# Designing a minibinder for a Thermoactinomycetaceae 8-oxo-dGTP diphosphatase

The target was 8-oxo-dGTP diphosphatase from Thermoactinomycetaceae.

Target sequence: MKKITFDQTIREKDISFVVIVCRHSGKWLFCKHKDRNTYESPGGRREENENIWQTAHRELYEESGAIDYDLKMISPYRMDEKCGMLFYADVKKFAVLPDSEIDSVHFFDEIPKELTYPEVQHELVERIKEEIKFDVKGL

Starting minibinder: SEKERRQNREIKRILRKLRSMKGRGKNLAFRFFIRLLKLLVDGEFTDERAEEIIEEARRLLERHFPDEADAFIEFLEELMEVLAQ

A model of the two together, with the target as the first chain:
């Protein structure tokens, strides 16, 4: 089982991918890949000449069709030999889903059981729940 | 409708074109691609609003990526024509 460690000391230059945990209208948003029967958050590898924000904006659109949202950088983390950046998006509006490896976008009141990387996804969601709880109290 | 389906196919083709383009200005062009799409989705698309977005894109692309600007502006103008249908 894959494990992750959140680590604020990870340098941006060493971050190679992003994951965007998303909500829309009070529900969790997950992608279903064309070749799988499991769900995962939007995300993907950093491309040449992108900073981490640019990667997050691109992947969020490409994998969900999102075009109007609030996006927040949450924390870098280690997974095996790679480092990723966790983002949170509260999506307001979508365009038509573009062509990609994603078959469809789904909305859940509670995160689904059929996750591609269940333990990793649960840890990422729990980190986001902490962030959302703080924002509500601090507002 | 058949018109909406054709428009969506053309938007997808244009996105694939952007993904195949090279250059440091690509991410900026992508941001303006999204802004034009948002006008359409919000029901606010007009020639005037789209042209304002294109002119903003031109200023920024010419300032920051002058050698690449013409290619990315042609791309954004192609998108504008598709969205205006």
């Amino acid at each position: 089982m894959k494990k992750i460690t959140f680590d604020q000391t990870i340098r941006e230059k060493d971050i190679s991918f992003v994951v965007i945990v998303c909500r829309h209208s009070g529900k969790w948003l997950f992608c279903k890949h064309k070749d799988r029967n499991t769900y995962e958050s939007p995300g993907g590898r950093r491309e040449e000449n992108e900073n981490i924000w640019q990667t997050a904006h691109r992947e969020l659109y490409e994998e969900s069709g999102a075009i109007d949202y609030d996006l927040k950088m949450i924390s870098p983390y280690r997974m095996d030999e790679k480092c990723g950046m966790l983002f949170y998006a509260d999506v307001k509006k979508f365009a038509v889903l573009p062509d990609s490896e994603i078959d469809s976008v789904h909305f859940f009141d509670e995160i689904p059981k059929e996750l591609t990387y269940p333990e990793v996804q649960h840890e990422l969601v729990e980190r986001i729940k902490e962030e959302i709880k703080f924002d509500v109290k601090g507002l | 409708s058949e018109k909406e389906r054709r428009q969506n196919r053309e938007i997808k083709r244009i996105l694939r074109k952007l993904r195949s383009m090279k250059g440091r200005g690509k991410n900026l062009a992508f941001r303006f691609f999204i802004r034009l799409l948002k006008l359409l989705v919000d029901g606010e698309f007009t020639d005037e609003r789209a042209e304002e977005i294109i002119e903003e894109a031109r200023r920024l692309l010419e300032r920051h990526f002058p050698d690449e600007a013409d290619a990315f502006i042609e791309f954004l103008e192609e998108l504008m024509e598709v969205l205006a249908q």

All structures and effects on binding here are a computational model's best guesses, not measurements.

## The two contacting helices

The first design combined N8Y, L15F and F33L, and predicted affinity fell sharply. In the starting binder, which served as the first reference, N8 and L15 in helix 1 touched the target's V96 and Y61/P98 respectively, while F33 in helix 2 also met Y61. The variant could not be placed reliably, and no single substitution could be blamed.

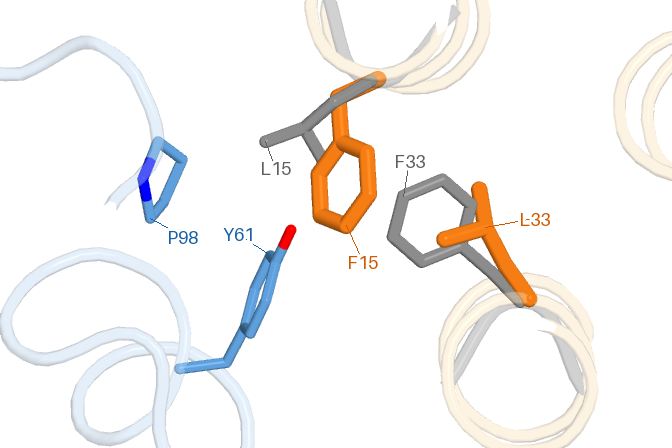
L15F and F33L overlaid on the reference pose near target Y61 and P98, with old side chains gray, new ones orange and target residues blue. Each close-up shows one of several predicted models, with close polar atoms joined by dashes; the text follows the consensus of the predictions, so the two can differ.

R16K, R19F and K38Q together brought a large predicted loss. Binder R16 had formed a salt bridge with the target's D99, R19 had paired with E47 and E62, and K38 had rested against I67 and D68. Removing two positive charges from this acidic surface may have hurt, but the model gave no dependable complex to inspect.

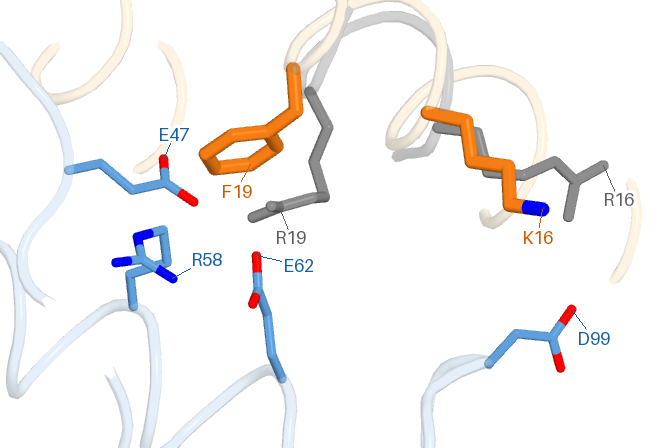
R19F and R16K overlaid on the reference pose, with target E47, R58, E62 and D99.

## Around target Y61

I34L, in helix 2, decreased predicted affinity steeply. The isoleucine had nestled against the target's Y61 and I67, and with leucine the binding mode became uncertain. The two are isomers that branch at different carbons, so shape probably mattered more than hydrophobicity.

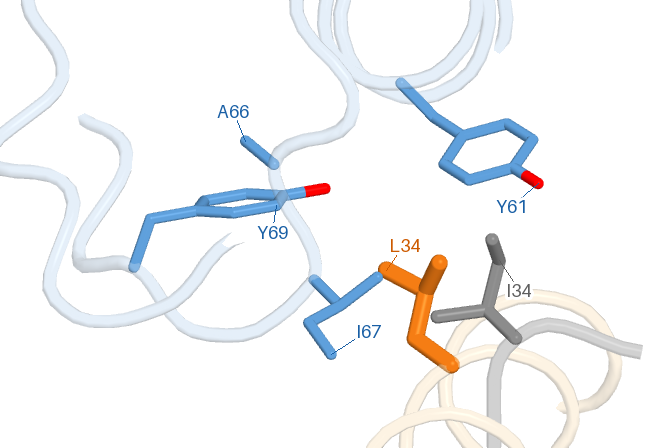
I34L with target Y61, A66, I67 and Y69.

F33L on its own produced a large predicted loss, with no convincing placement of the binder. Leucine lacks the flat aromatic face that phenylalanine could offer the target's Y61. This substitution might therefore have been enough to explain the first design's outcome.

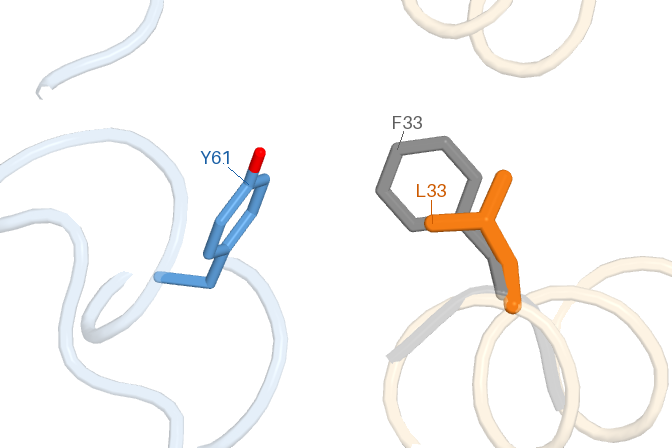
F33L overlaid on the reference pose beside target Y61.

With F33Y, predicted affinity increased. The ring stayed against the target's Y61 and added a hydrogen bond to it, which plausibly outweighed the disappearance of the salt bridge between binder R19 and target E47. This design became the reference.

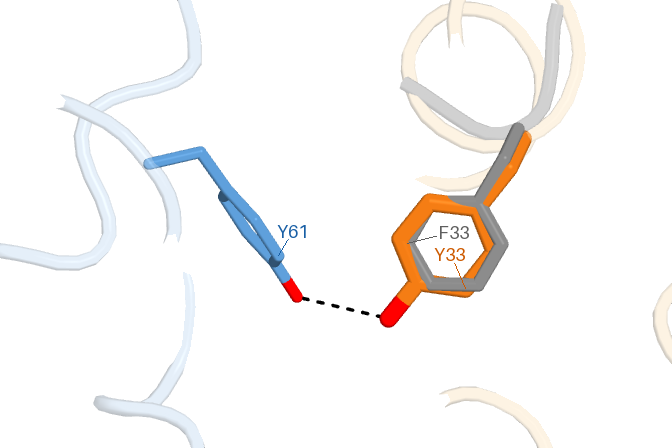
F33Y beside target Y61.

## The edges of the interface

I14L, N27P and R63E together gave a large predicted gain. Binder positions 14 and 63, the latter in helix 3, made no lasting target contact before or after. N27 had hydrogen-bonded to the backbone of the target's N49 and touched Q54, whereas P27 lay against E50 and Q54. Binder R19, R24 and L37 also picked up contacts with target E62, N49 and I67, respectively.

Proline can suit the beginning of a helix and may have steadied helix 2, but the substitutions were never separated, so none could claim the credit. All three passed into the new reference.

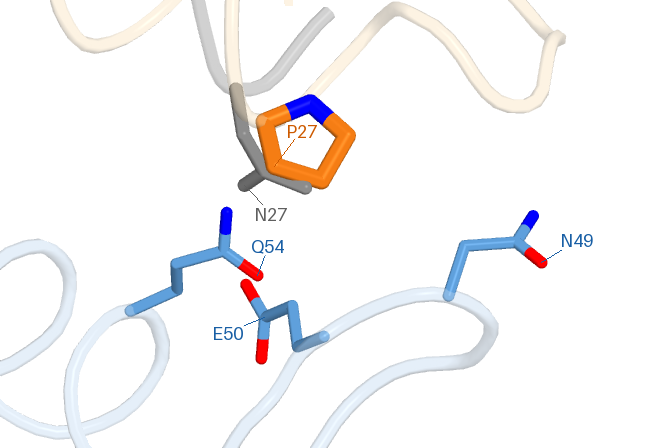
N27P with target N49, E50 and Q54.

Combining L15R, R16H and K38Q sent predicted affinity far down and left the pose unresolved. The design put a charge where binder L15 had made nonpolar contact with target Y61 and P98, replaced the arginine that paired with D99, and neutralized the lysine beside D68. Any of these could have contributed.

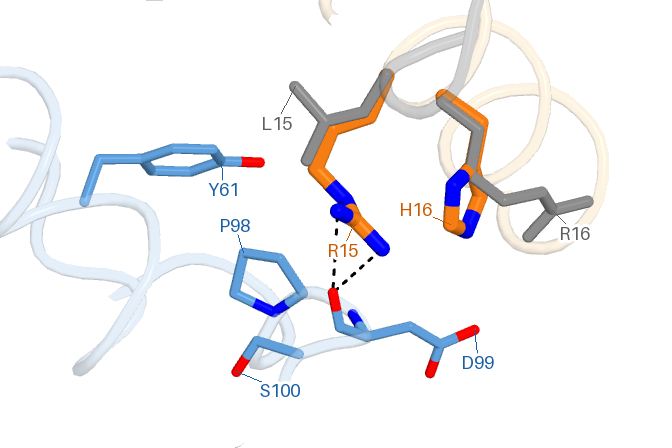
L15R and R16H with target Y61, P98, D99 and S100.

## The face of helix 2

F30E caused a large predicted loss. Binder F30 had leaned on the target's R58 and Y61. Glutamate might seem a natural partner for that arginine, but it gave up a broad nonpolar surface, and no trustworthy complex emerged.

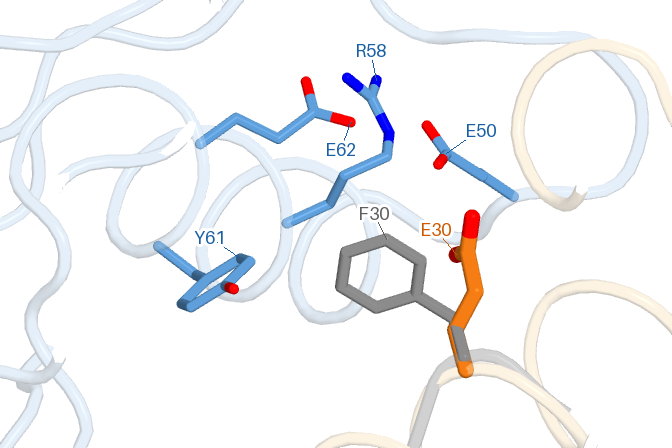
F30E overlaid on the reference pose, with target E50, R58, Y61 and E62.

The opposite charge, F30K, also lowered predicted affinity greatly and left the binder without a clear placement. Repulsion from target R58 could have played a part, but the simpler inference from both designs was that this site needed the ring's packing.

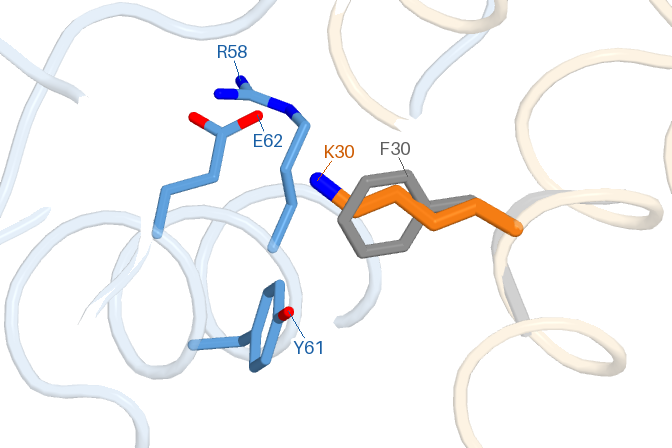
F30K overlaid on the reference pose, with target R58, Y61 and E62.

For Y33S, the result was a large predicted loss. Serine kept a hydroxyl but made no sustained contact with the target, apparently being too short to reach Y61. Binder L15 also let go of target P98, and L37 of I67 and A95, although I11 gained contact with V96. The hydroxyl seemed useful only with a ring to carry it.

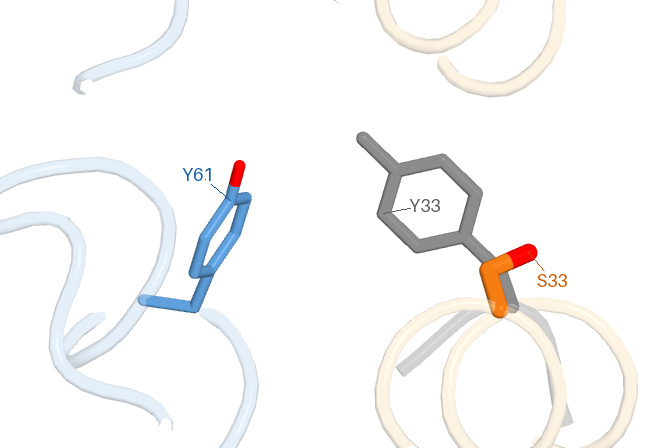
Y33S beside target Y61.

K12F, F30L and D42P together decreased predicted affinity drastically. Binder K12 and D42 had formed salt bridges with the target's D99 and K93. The design removed both charges, took the ring from position 30 and placed a proline within helix 2. With no credible pose, these effects could not be disentangled.

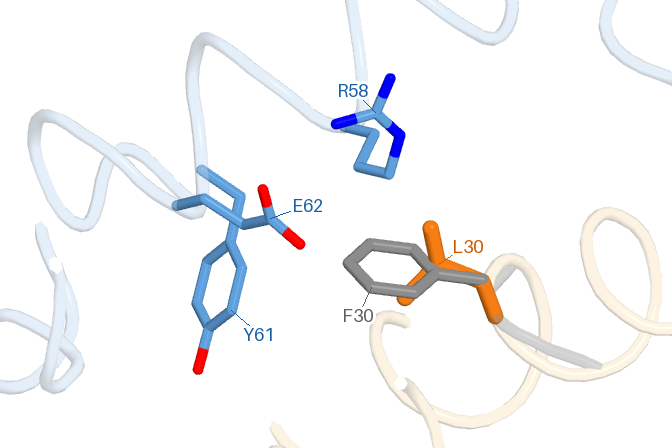
F30L overlaid on the reference pose, with target R58, Y61 and E62.

## Target D99, Y61 and I67

R16K alone left predicted affinity about unchanged, and the reference was kept. The lysine did not maintain arginine's salt bridge to the target's D99, or any other persistent contact, so that bridge appeared dispensable. This hinted that R19F or K38Q lay behind the second design's loss, though the reference had changed since then.

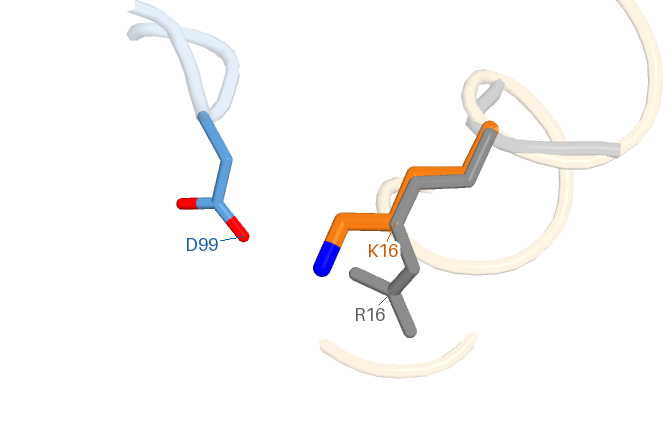
R16K near target D99.

Y33W led to a steep drop in predicted affinity, and the model could no longer settle on a complex. Tryptophan is aromatic, but it is bulkier and lacks the hydroxyl available to bond with target Y61. Taken with leucine and serine, it suggested a site fitted to a single six-membered ring.

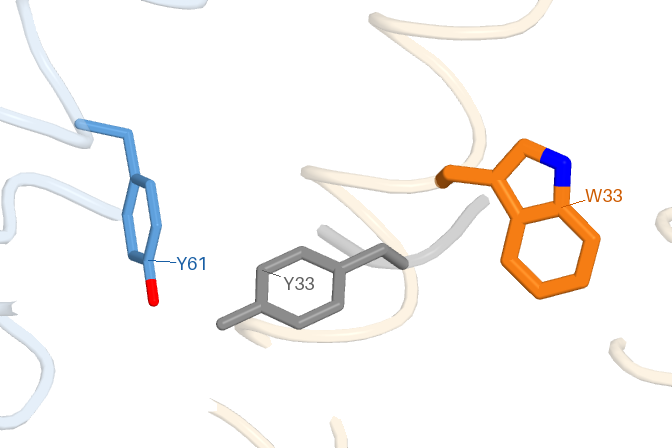
Y33W overlaid on the reference pose beside target Y61.

K38M came with a large predicted loss. Binder K38 had lain along the target's I67 and D68, and methionine offers a similar length without the charge. The variant's placement was too uncertain to reveal why so modest a change mattered.

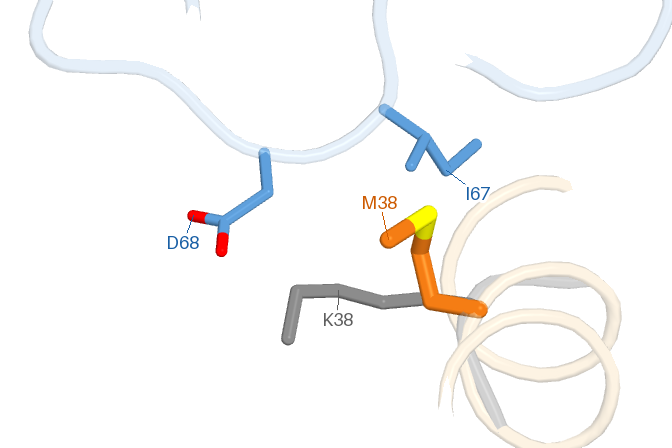
K38M overlaid on the reference pose, with target I67 and D68.

After L37P, predicted affinity was far lower and no reliable pose remained. The leucine had bridged the target's Y61, I67 and A95. Proline has less reach and cannot donate a backbone hydrogen bond, so this deep into helix 2 it probably distorted the helix as well.

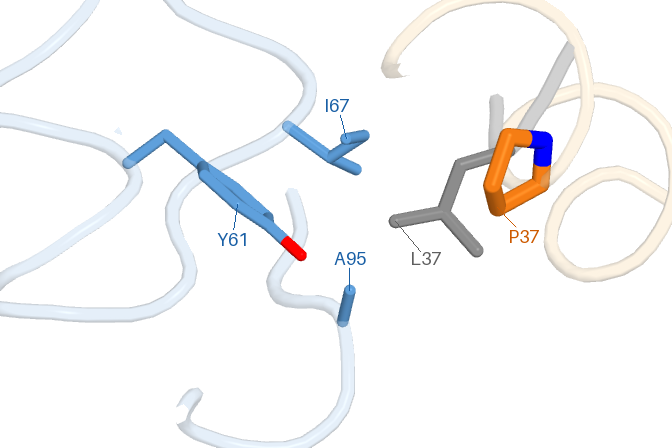
L37P overlaid on the reference pose, with target Y61, I67 and A95.

## Both sides of target Y61

L15Y, in helix 1, yielded a predicted gain and was carried into the reference. Leucine had touched the target's Y61 and P98, while tyrosine lay against Y61 and E62. Binder I11 reached target V96 and F30 reached H57, as L37 drew away from I67 and A95. A ring with a polar tip may suit this border between aromatic and acidic surface.

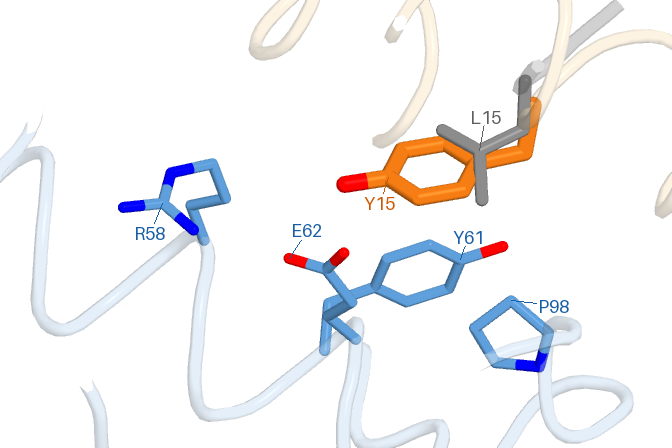
L15Y with target R58, Y61, E62 and P98.

I34Y made little difference to predicted affinity and was not adopted. The tyrosine kept the target's Y61 and I67 and extended to H57. Binder R19 gained contact with R58, and L37 regained I67 and A95, but F30 lost H57 and Y61, and K38 lost I67. The ring seemed to redistribute packing without improving it. Size alone thus could not explain the I34L result, which came from an earlier reference.

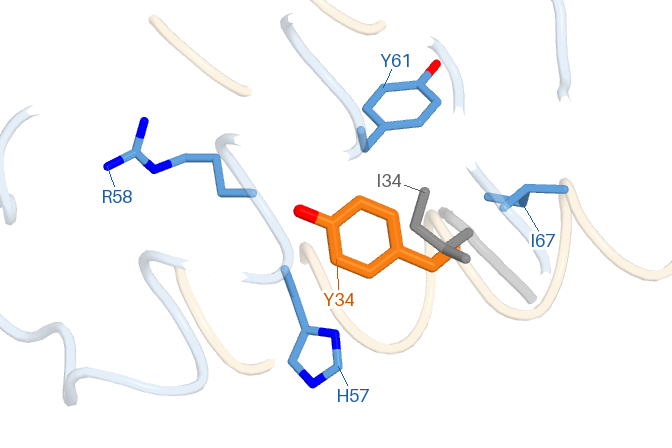
I34Y with target H57, R58, Y61 and I67.

## Near target D68 and D99

With K38L, predicted affinity held roughly steady, so the lysine stayed. Leucine still met the target's I67 but not D68, and binder V41 slipped from K93. A positive charge was apparently not essential here. The contacts did not explain why leucine was tolerated when methionine, in the previous reference, was not.

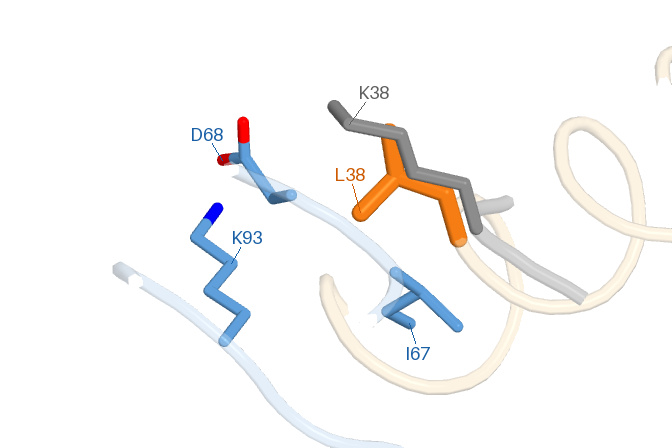
K38L with target I67, D68 and K93.

R16E brought neither a clear predicted gain nor a loss, and the reference stood. Glutamate only grazed the target's D99, and binder K12 lost its packing against that residue. Tolerance of a reversed charge reinforced the view that the salt bridge from position 16 contributed little.

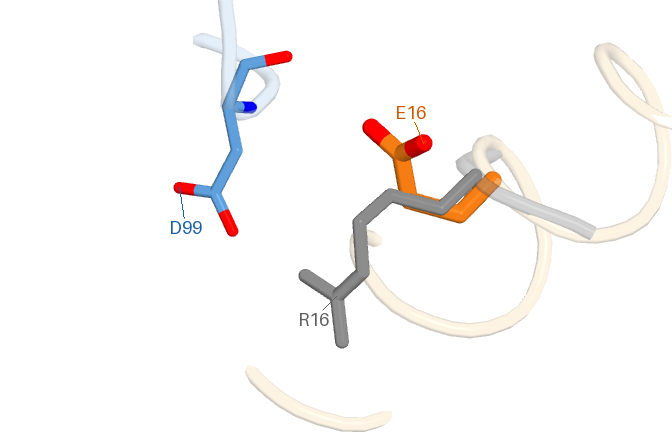
R16E near target D99.

## The complete interface

The best design overall was the reference established by L15Y, carrying I14L, L15Y, N27P, F33Y and R63E. Its modelled interface was confident, and its predicted affinity was far above that of the starting binder.

Final minibinder: SEKERRQNREIKRLYRKLRSMKGRGKPLAFRFYIRLLKLLVDGEFTDERAEEIIEEARRLLEEHFPDEADAFIEFLEELMEVLAQ

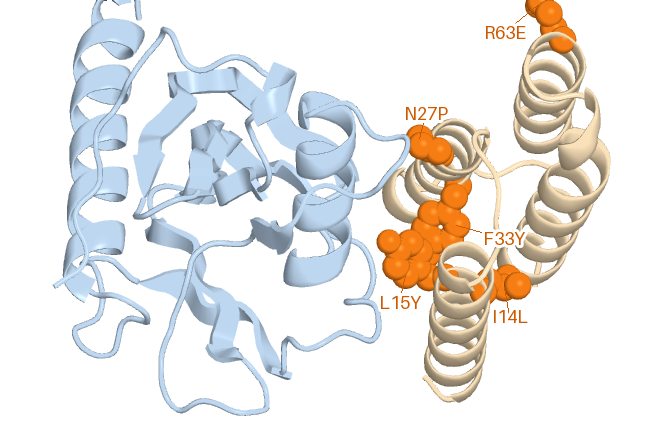
The whole final complex, with the target pale blue, the binder pale orange and side chains that differ from the start as orange spheres.

The predictions favored a binder that surrounded the target's Y61 with aromatic and aliphatic side chains. That meant tyrosine at binder position 15, phenylalanine at 30, a hydrogen-bonding tyrosine at 33, isoleucine or tyrosine at 34, and leucine at 37. Lysine or leucine at 38 served beside target I67, and the trio of L14, P27 and E63 was favored as a set.

Around this core, binder R19 paired with target E47 and E62, and D42 with K93, though neither residue was tested alone. Position 16 accepted either charge. The predictions argued against a charge at 30, leucine, serine or tryptophan at 33, and proline at 37, and they warned that even conservative substitutions such as I34L and K38M could be costly.